# Reading a minibinder's interface, mutation by mutation

The target is a 4Fe-4S dicluster domain-containing protein from a Candidatus Bathyarchaeota archaeon: MGGGFKPYVNIDRCKGCSICVDVCPVKIFKISTSPNSRGYYYTTIVGGGCVGCRLCEYMCPDFAVYVVEDNL

The starting design is an 89-residue minibinder: SPSIIDRIIETASRIVDGTISEEEAEEVVREAREEKDKLTPEDKKEYYKGMREIAKRLMAKEGNPEYAERMKLFMSFIREVNLIIREIP

Computed backbone of the complex, before any changes:
């Protein structure tokens, strides 16, 4: 069984541009309903099933979203 | 003449459409580097808005047989641009 992929969000770097929400083919991101300590609404992970495409990671202009492959 | 942000967004759009060469895209990155000290927080907001629209078009193109080739150039271009954009305050 191959490992899975998990997205992560650095909340302190995220400025809420919503690019990751729109680019994810499995739609596992939503923007938060409360701001972070710097006043930005930020990306949250609300689903599973990341397919490891890394589009969110590459398109994030603030380098807040990244994908890690789980080793088994 | 259009701003460098407008040119970046247009270039990203043309990569998705397959209507621009790697060399042309690299030239836009070089121009953006040369102008980075002139970029403002408003330019960054315009970039966010434009790239969100590109992301939607990228998803609409899924299934196109040339998609993999375009994505290779797109990801390279976007990474280089984002290294510039993150320096905007």

The site combines hydrophobic side chains on the target's helices (I19, V23, L55, Y58, M59) and loops (P25, P61, F63) with two acidic residues, D22 and D62. The binder meets it with helices 3 and 4, forming salt bridges from R52 to target D22 and from K44 to target D62.

Every structure and outcome here is computed, and none is measured in a lab. Each mutant is compared with the reference, the best design so far. From here on, residues belong to the binder unless marked as the target's.

## 1. M59L

Could M59L weaken the interaction with the target? Unlikely; it is predicted to strengthen it, and the mutant becomes the reference.

On helix 3, methionine touches target V23 and P25, while the shorter leucine keeps only P25. Elsewhere, R52 gains target I19, I78 loses target M59, and R79 loses target Y58. The less flexible leucine may help the helix settle.

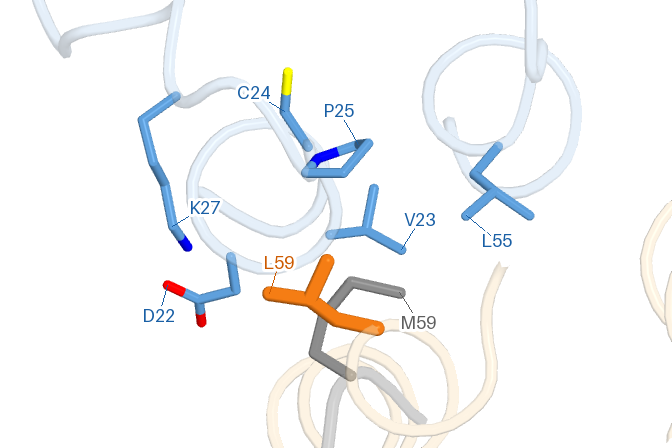
M59L beside target V23, C24 and P25, with the old side chain gray, the new one orange and target residues blue. These views use one predicted model apiece and draw its polar contacts as dashes; the text goes by what most predictions agree on, which may be fewer bonds.

## 2. R70I

True or false: relative to the reference, R70I would favor binding. False; predicted binding is far worse.

Neither side chain at this helix 4 position keeps contact with the target. Yet the binder shifts, losing the K44 salt bridge and Y47's contact with target P61 while gaining others, including Y48 against target M59. Nothing at position 70 itself explains the drop.

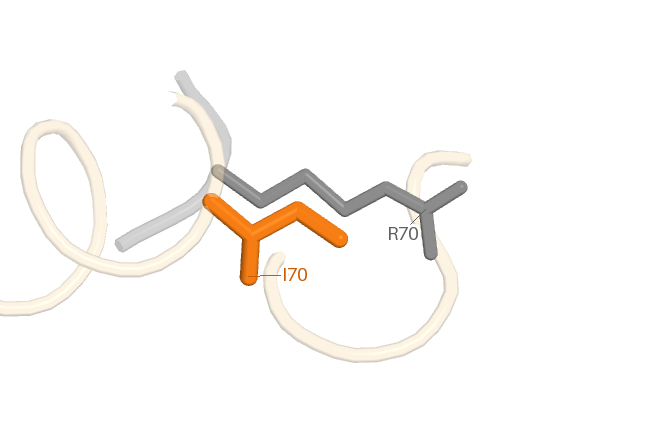
R70I, with the old binder laid onto the new pose and no target residue close enough to draw.

## 3. S76K

Is this binder improved by S76K? It appears not; predicted binding is about the same, and S76 stays.

Although helix 4 is part of the interface, neither serine nor lysine here steadily touches the target, so the added charge probably finds no partner.

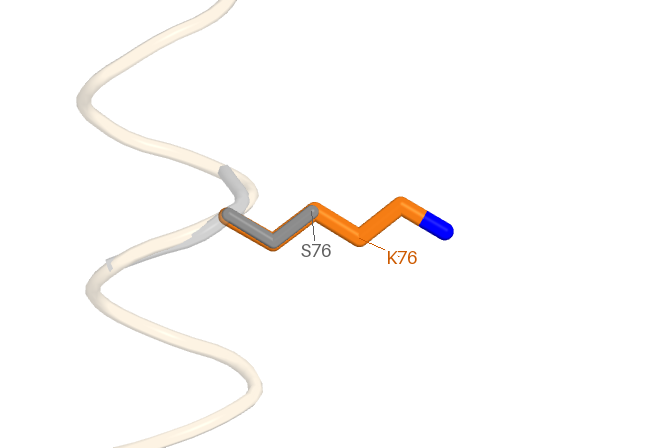
S76K, with no target residue close enough to draw.

## 4. N82I

Would you expect N82I to loosen this binder's hold on the target? Yes, the modelled hold loosens greatly.

N82 on helix 4 hydrogen-bonds to the backbone of target Y58 and M59 and rests against target P61 and F63. Isoleucine's side chain cannot form those bonds and touches only target Y58. The binder shifts, and K44 and Y47 lose their partners. The polar amide probably helps position helix 4.

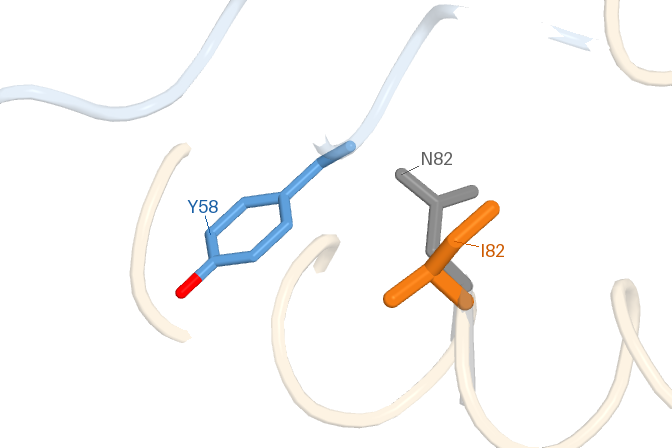
N82I beside target Y58, with the old binder laid onto the new pose.

## 5. Y48K+A55V+E62L+L83I

As we decide which designs to keep, should Y48K+A55V+E62L+L83I bind worse than the reference? Yes, it is predicted to bind far worse.

In the reference, Y48 lies against target C17 and P61 and hydrogen-bonds to target D62. A55 meets target D22, V23 and M59, loop residue E62 meets target C53 and L55, and L83 meets target F63. The mutant cannot be placed reliably. Losing the tyrosine ring is a plausible cost, but these mutations cannot be judged separately.

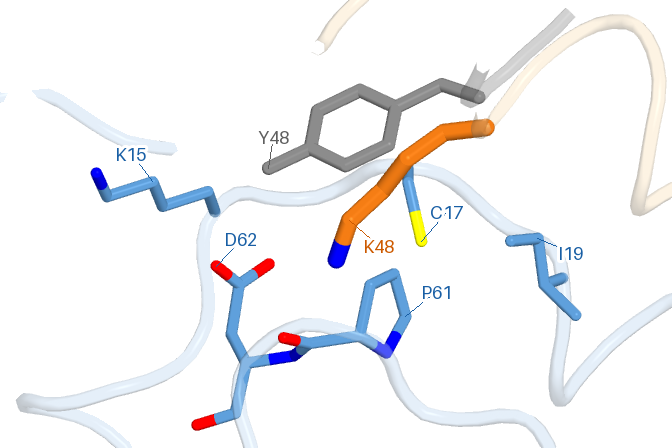
Y48K laid onto the reference pose, near target C17, P61 and D62.

## 6. K44V+Y48R+R52D+K56V

Is K44V+Y48R+R52D+K56V something you would regret ordering? Probably; computed binding gets much worse.

These helix 3 residues face the target's acids: K44 and Y48 engage target D62, while R52 and K56 engage target D22. The mutations remove both salt-bridging side chains and would put an aspartate near target D22. Charge mismatch may help explain why no dependable complex emerges.

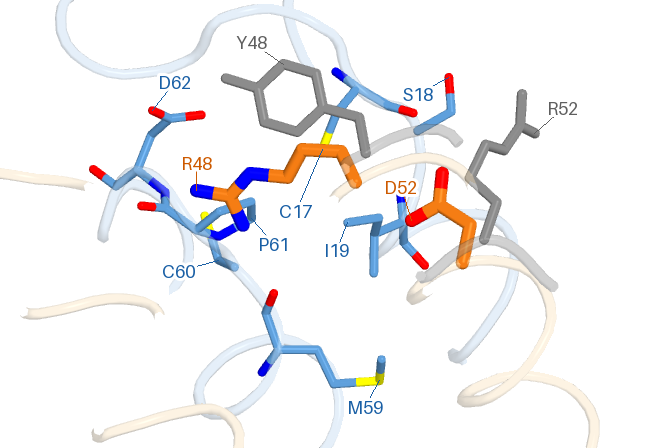
Y48R and R52D laid onto the reference pose, near target S18, I19, P61 and D62.

## 7. A55G+L59P

Could A55G+L59P weaken the interaction with the target? Yes, it is predicted to weaken it severely.

A55 and L59 lie a turn apart on helix 3, against target V23 and P25 respectively. Glycine removes a packing methyl group, and proline removes a backbone hydrogen-bond donor. Both tend to destabilize helices, so either could account for the mutant's uncertain placement.

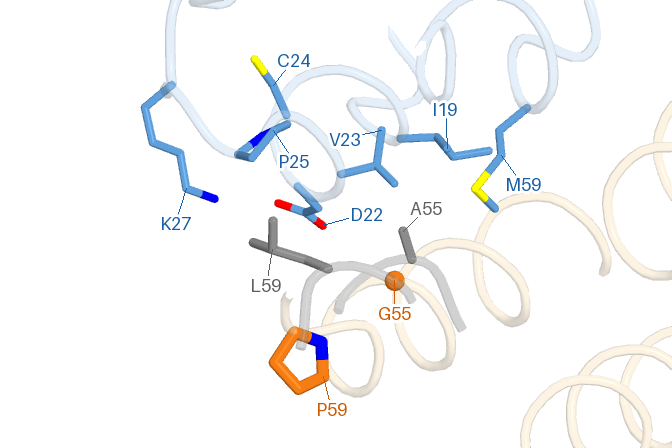
A55G+L59P laid onto the reference pose, near target D22, V23, P25 and M59.

## 8. E35Q

True or false: E35Q would favor binding over the reference. False; predicted binding is essentially unaffected, and E35 stays.

Position 35 is on helix 2, with no lasting target contact before or after. Its charge seems to matter little to the interface.

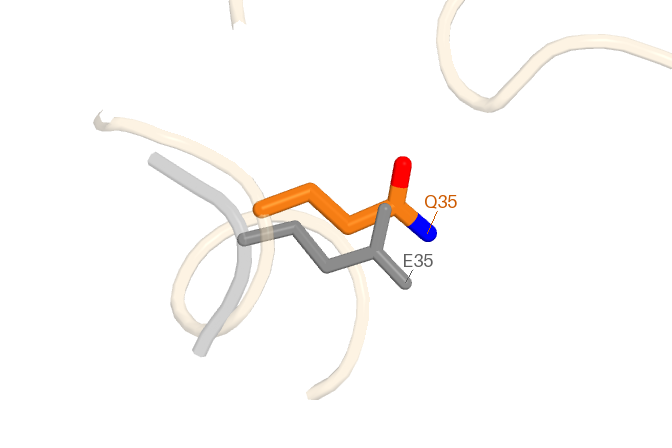
E35Q, with no target residue within drawing range.

## 9. A55V+M75W

Is this binder improved by A55V+M75W? It appears not; modelled binding worsens sharply.

A55 nestles among target D22, V23 and M59, while M75 on helix 4 leans on target Y58. Both replacements add bulk and change shape where the proteins already meet. A poor fit is plausible, but the mutant has no trustworthy pose, and neither mutation is tested alone.

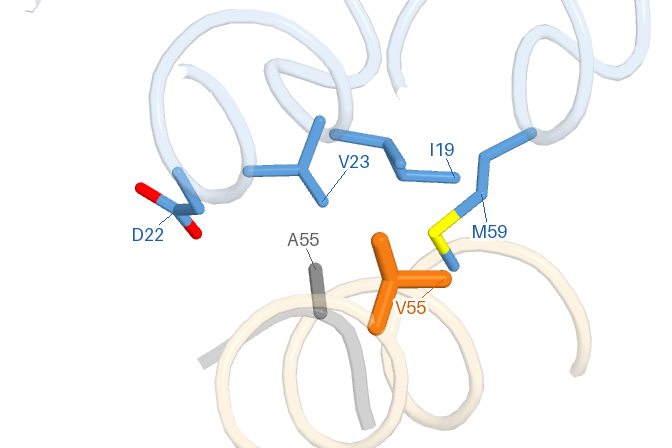
A55V laid onto the reference pose, near target I19, D22, V23 and M59.

## 10. F74L

Would you expect F74L to loosen the binder's hold? Yes, the predicted hold is far looser.

F74 on helix 4 presses against target M59, whereas leucine makes no steady contact. I78 picks up target M59, and Y47 loses target P61. Aromatic rings pair well with methionine, and the smaller leucine apparently lacks the reach to substitute.

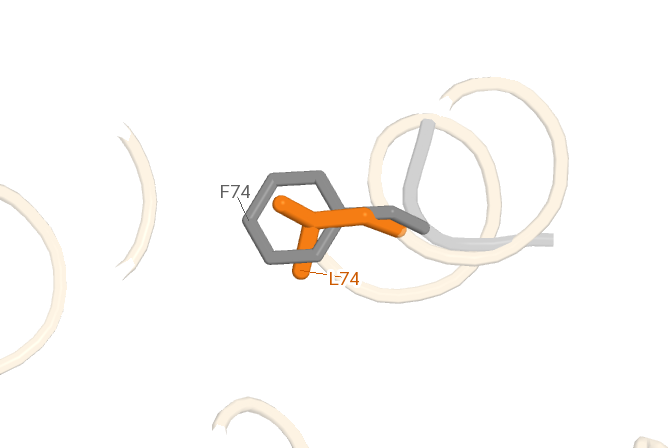
F74L, with the old binder laid onto the new pose and no target residue near enough to show.

## 11. L59M+M75D

In choosing what to keep, should we expect L59M+M75D to bind worse than the reference? Yes, far worse by prediction.

L59 touches target P25 and M75 touches target Y58, but the mutant finds no reliable pose. Because L59M restores the original residue, this is simply the starting design with M75D, which points to aspartate as the main problem. A short, charged side chain probably packs poorly against the target's tyrosine.

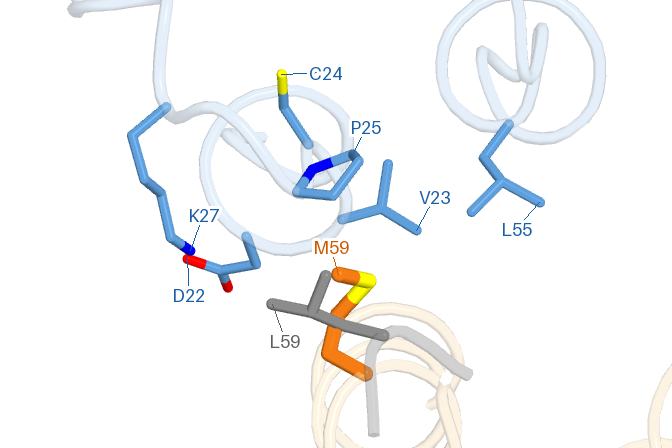
L59M laid onto the reference pose, near target V23, C24 and P25.

## 12. A55H+E62L+F74G+N82M

Would you regret ordering A55H+E62L+F74G+N82M? Probably; predicted binding falls steeply.

The mutations remove the ring that meets target M59 and the amide that bonds to the target backbone, and also alter the residues facing target V23 and L55. The new contacts cannot be read with confidence. F74L and N82I make positions 74 and 82 suspects, though the blame cannot be divided.

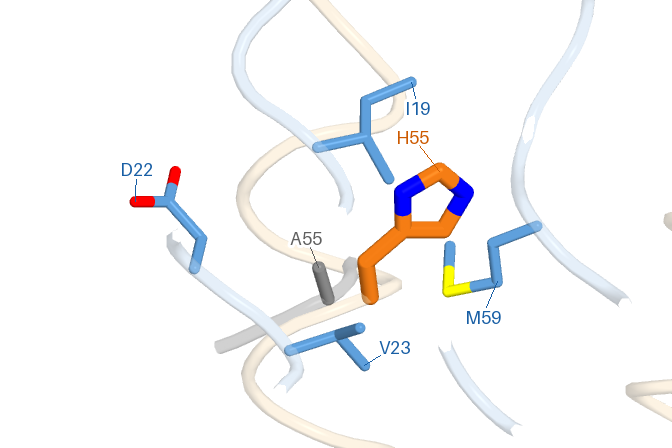
A55H laid onto the reference pose, near target I19, D22, V23 and M59.

## 13. A55H+R86Y

Could A55H+R86Y weaken the interaction? Yes, it is expected to weaken it greatly.

Histidine would bring a polar ring to alanine's place beside target V23 and M59, while tyrosine replaces the helix 4 arginine lying against target F63. No convincing bound arrangement results. Both mutants containing A55H fare badly, but neither isolates it.

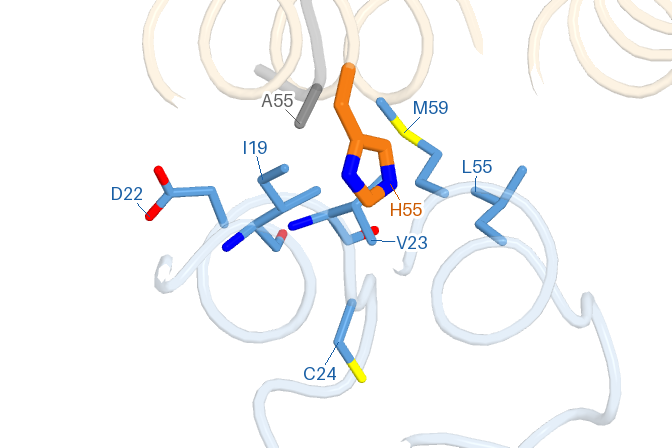
A55H laid onto the reference pose, near target D22, V23, L55 and M59.

## 14. A55I

True or false: relative to the reference, A55I would favor binding. False; computed binding is about the same, so A55 stays.

Isoleucine keeps target V23 and M59 and trades target D22 for L55. The binder shifts, losing the K44 salt bridge and Y47's contact with target P61, while Y48 gains target M59 and R52 hydrogen-bonds to target S18. Position 55 can therefore accept a larger residue, perhaps because new contacts offset the lost ones.

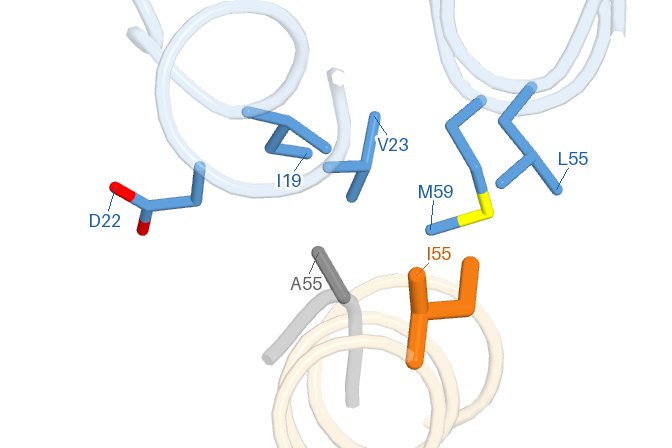
A55I among target I19, D22, V23, L55 and M59.

## 15. I9V+E62M

Is this binder improved by I9V+E62M? It appears so; predicted binding is better, and both mutations enter the reference.

Position 9 on helix 1 has no steady target contact either way. In the loop, M62 touches target C53 and L55 just as glutamate does. L59 gains target C24, while L58 loses target M59. An uncharged methionine plausibly suits this nonpolar patch better, although I9V may also contribute.

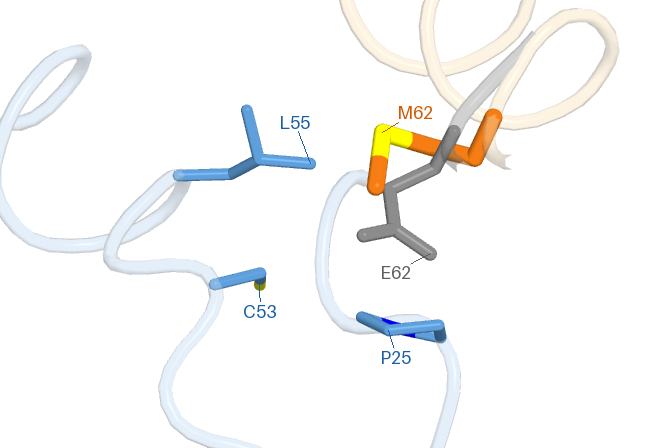
E62M beside target P25, C53 and L55.

## 16. E53K+R57K+A60K+R86A

Would you expect E53K+R57K+A60K+R86A to loosen the hold? No, the modelled hold tightens, and this mutant becomes the reference.

Positions 53, 57 and 60 on helix 3 make no lasting target contact before or after. A86 still touches target F63, and L59 loses target V23 and C24. The contacts do not explain the gain. Extra positive charge on helix 3 might complement the target's acids, but no single mutation can take the credit.

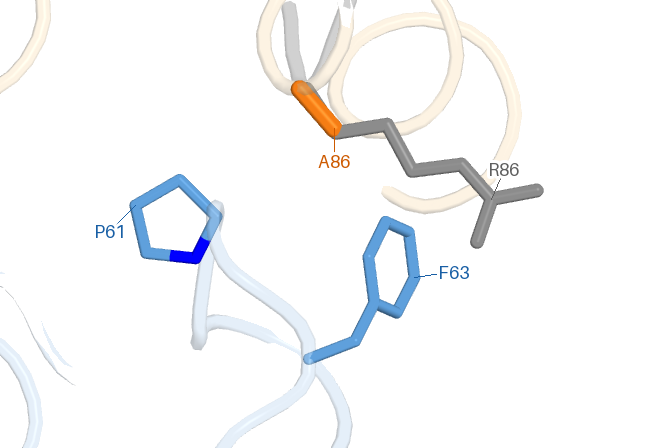
R86A beside target P61 and F63.

## 17. D37E+R70I

If we are sorting designs to keep, should D37E+R70I bind worse than the reference? No, it is predicted to bind about the same, and the reference stands.

Neither position 37 on helix 2 nor position 70 steadily touches the target, and M71 takes over target L55 from M62. R70I is very costly in mutant 2, so its effect seems to depend on the surrounding sequence, whether D37E or the mutations adopted since.

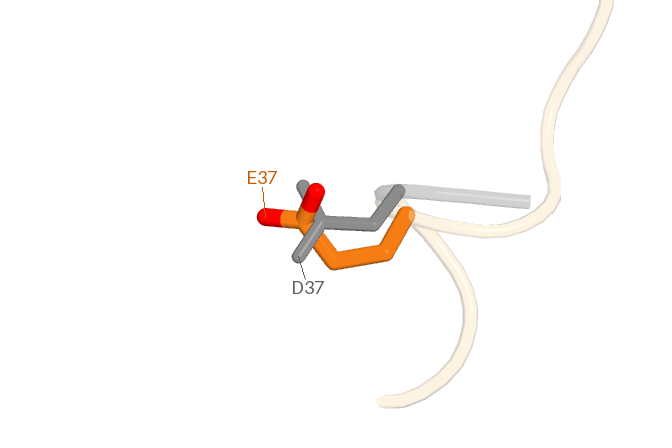
D37E, with no target residue close enough to draw.

## 18. M51F+L83I

Is M51F+L83I an order you would regret? Probably; predicted binding gets far worse.

On helix 3, F51 meets target I19 as methionine does, but on helix 4, I83 only grazes target F63. New contacts from M75 to target L55 and from I78 to target Y58 do not rescue it. Thinner packing on target F63, an awkward ring at position 51, or both may be responsible.

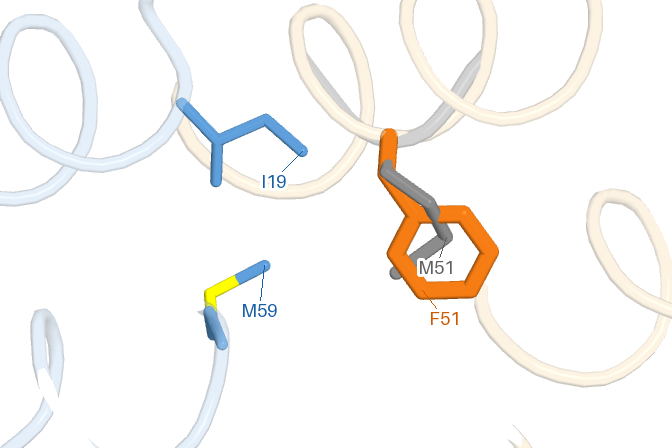
M51F beside target I19 and M59.

## 19. A55M

Could A55M weaken the interaction with the target? Yes, the computed interaction is far weaker.

Alanine fits against target D22, V23 and M59, whereas the methionine mutant cannot be placed with confidence. Size alone is an incomplete explanation, since an earlier reference tolerates isoleucine. Methionine's longer shape, or the changed sequence around it, may prevent a similar adjustment.

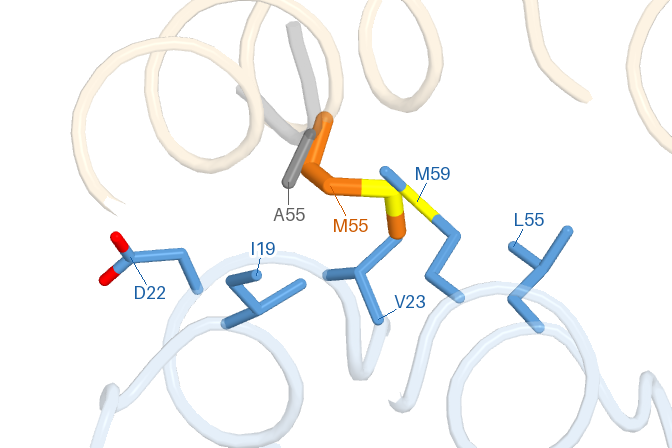
A55M laid onto the reference pose, near target D22, V23, L55 and M59.

## What this target wants from a binder

The best design is mutant 16, which carries I9V+E53K+R57K+M59L+A60K+E62M+R86A: SPSIIDRIVETASRIVDGTISEEEAEEVVREAREEKDKLTPEDKKEYYKGMRKIAKKLLKKMGNPEYAERMKLFMSFIREVNLIIAEIP

It is predicted to bind far better than the starting design, with a confidently modelled interface.

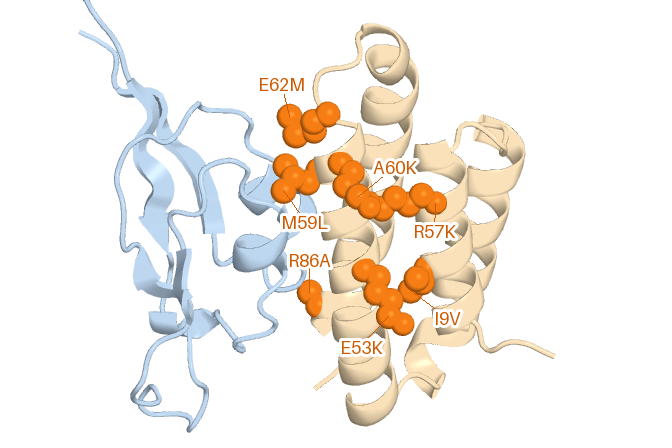
The final complex, with the target pale blue, the binder pale orange and side chains that differ from the start as orange spheres.

On helix 3, the predictions favor keeping basic K44, R52 and K56 opposite target D62 and D22, and aromatic Y47 and Y48 against target P61, although none is tested alone. Nonpolar residues complete this face: M51 at target I19, A55 at target V23 and M59, and L59 at target P25. Alanine is the safest choice at position 55, with isoleucine tolerated in a shifted pose.

In the loop and helix 4, they favor methionines at 62 and 75 against target L55 and Y58, and an aromatic F74 against target M59. They also favor asparagine at 82, which lies against target P61 and F63 and, in earlier references, hydrogen-bonds to the target backbone. L83 and a small A86 cover target F63.

The predictions argue most directly against leucine at 74, isoleucine at 82, methionine at 55 and aspartate at 75. Combined mutations also caution against acidic residues facing target D22 and helix breakers in helix 3, while isoleucine at 70 needs checking in each new sequence.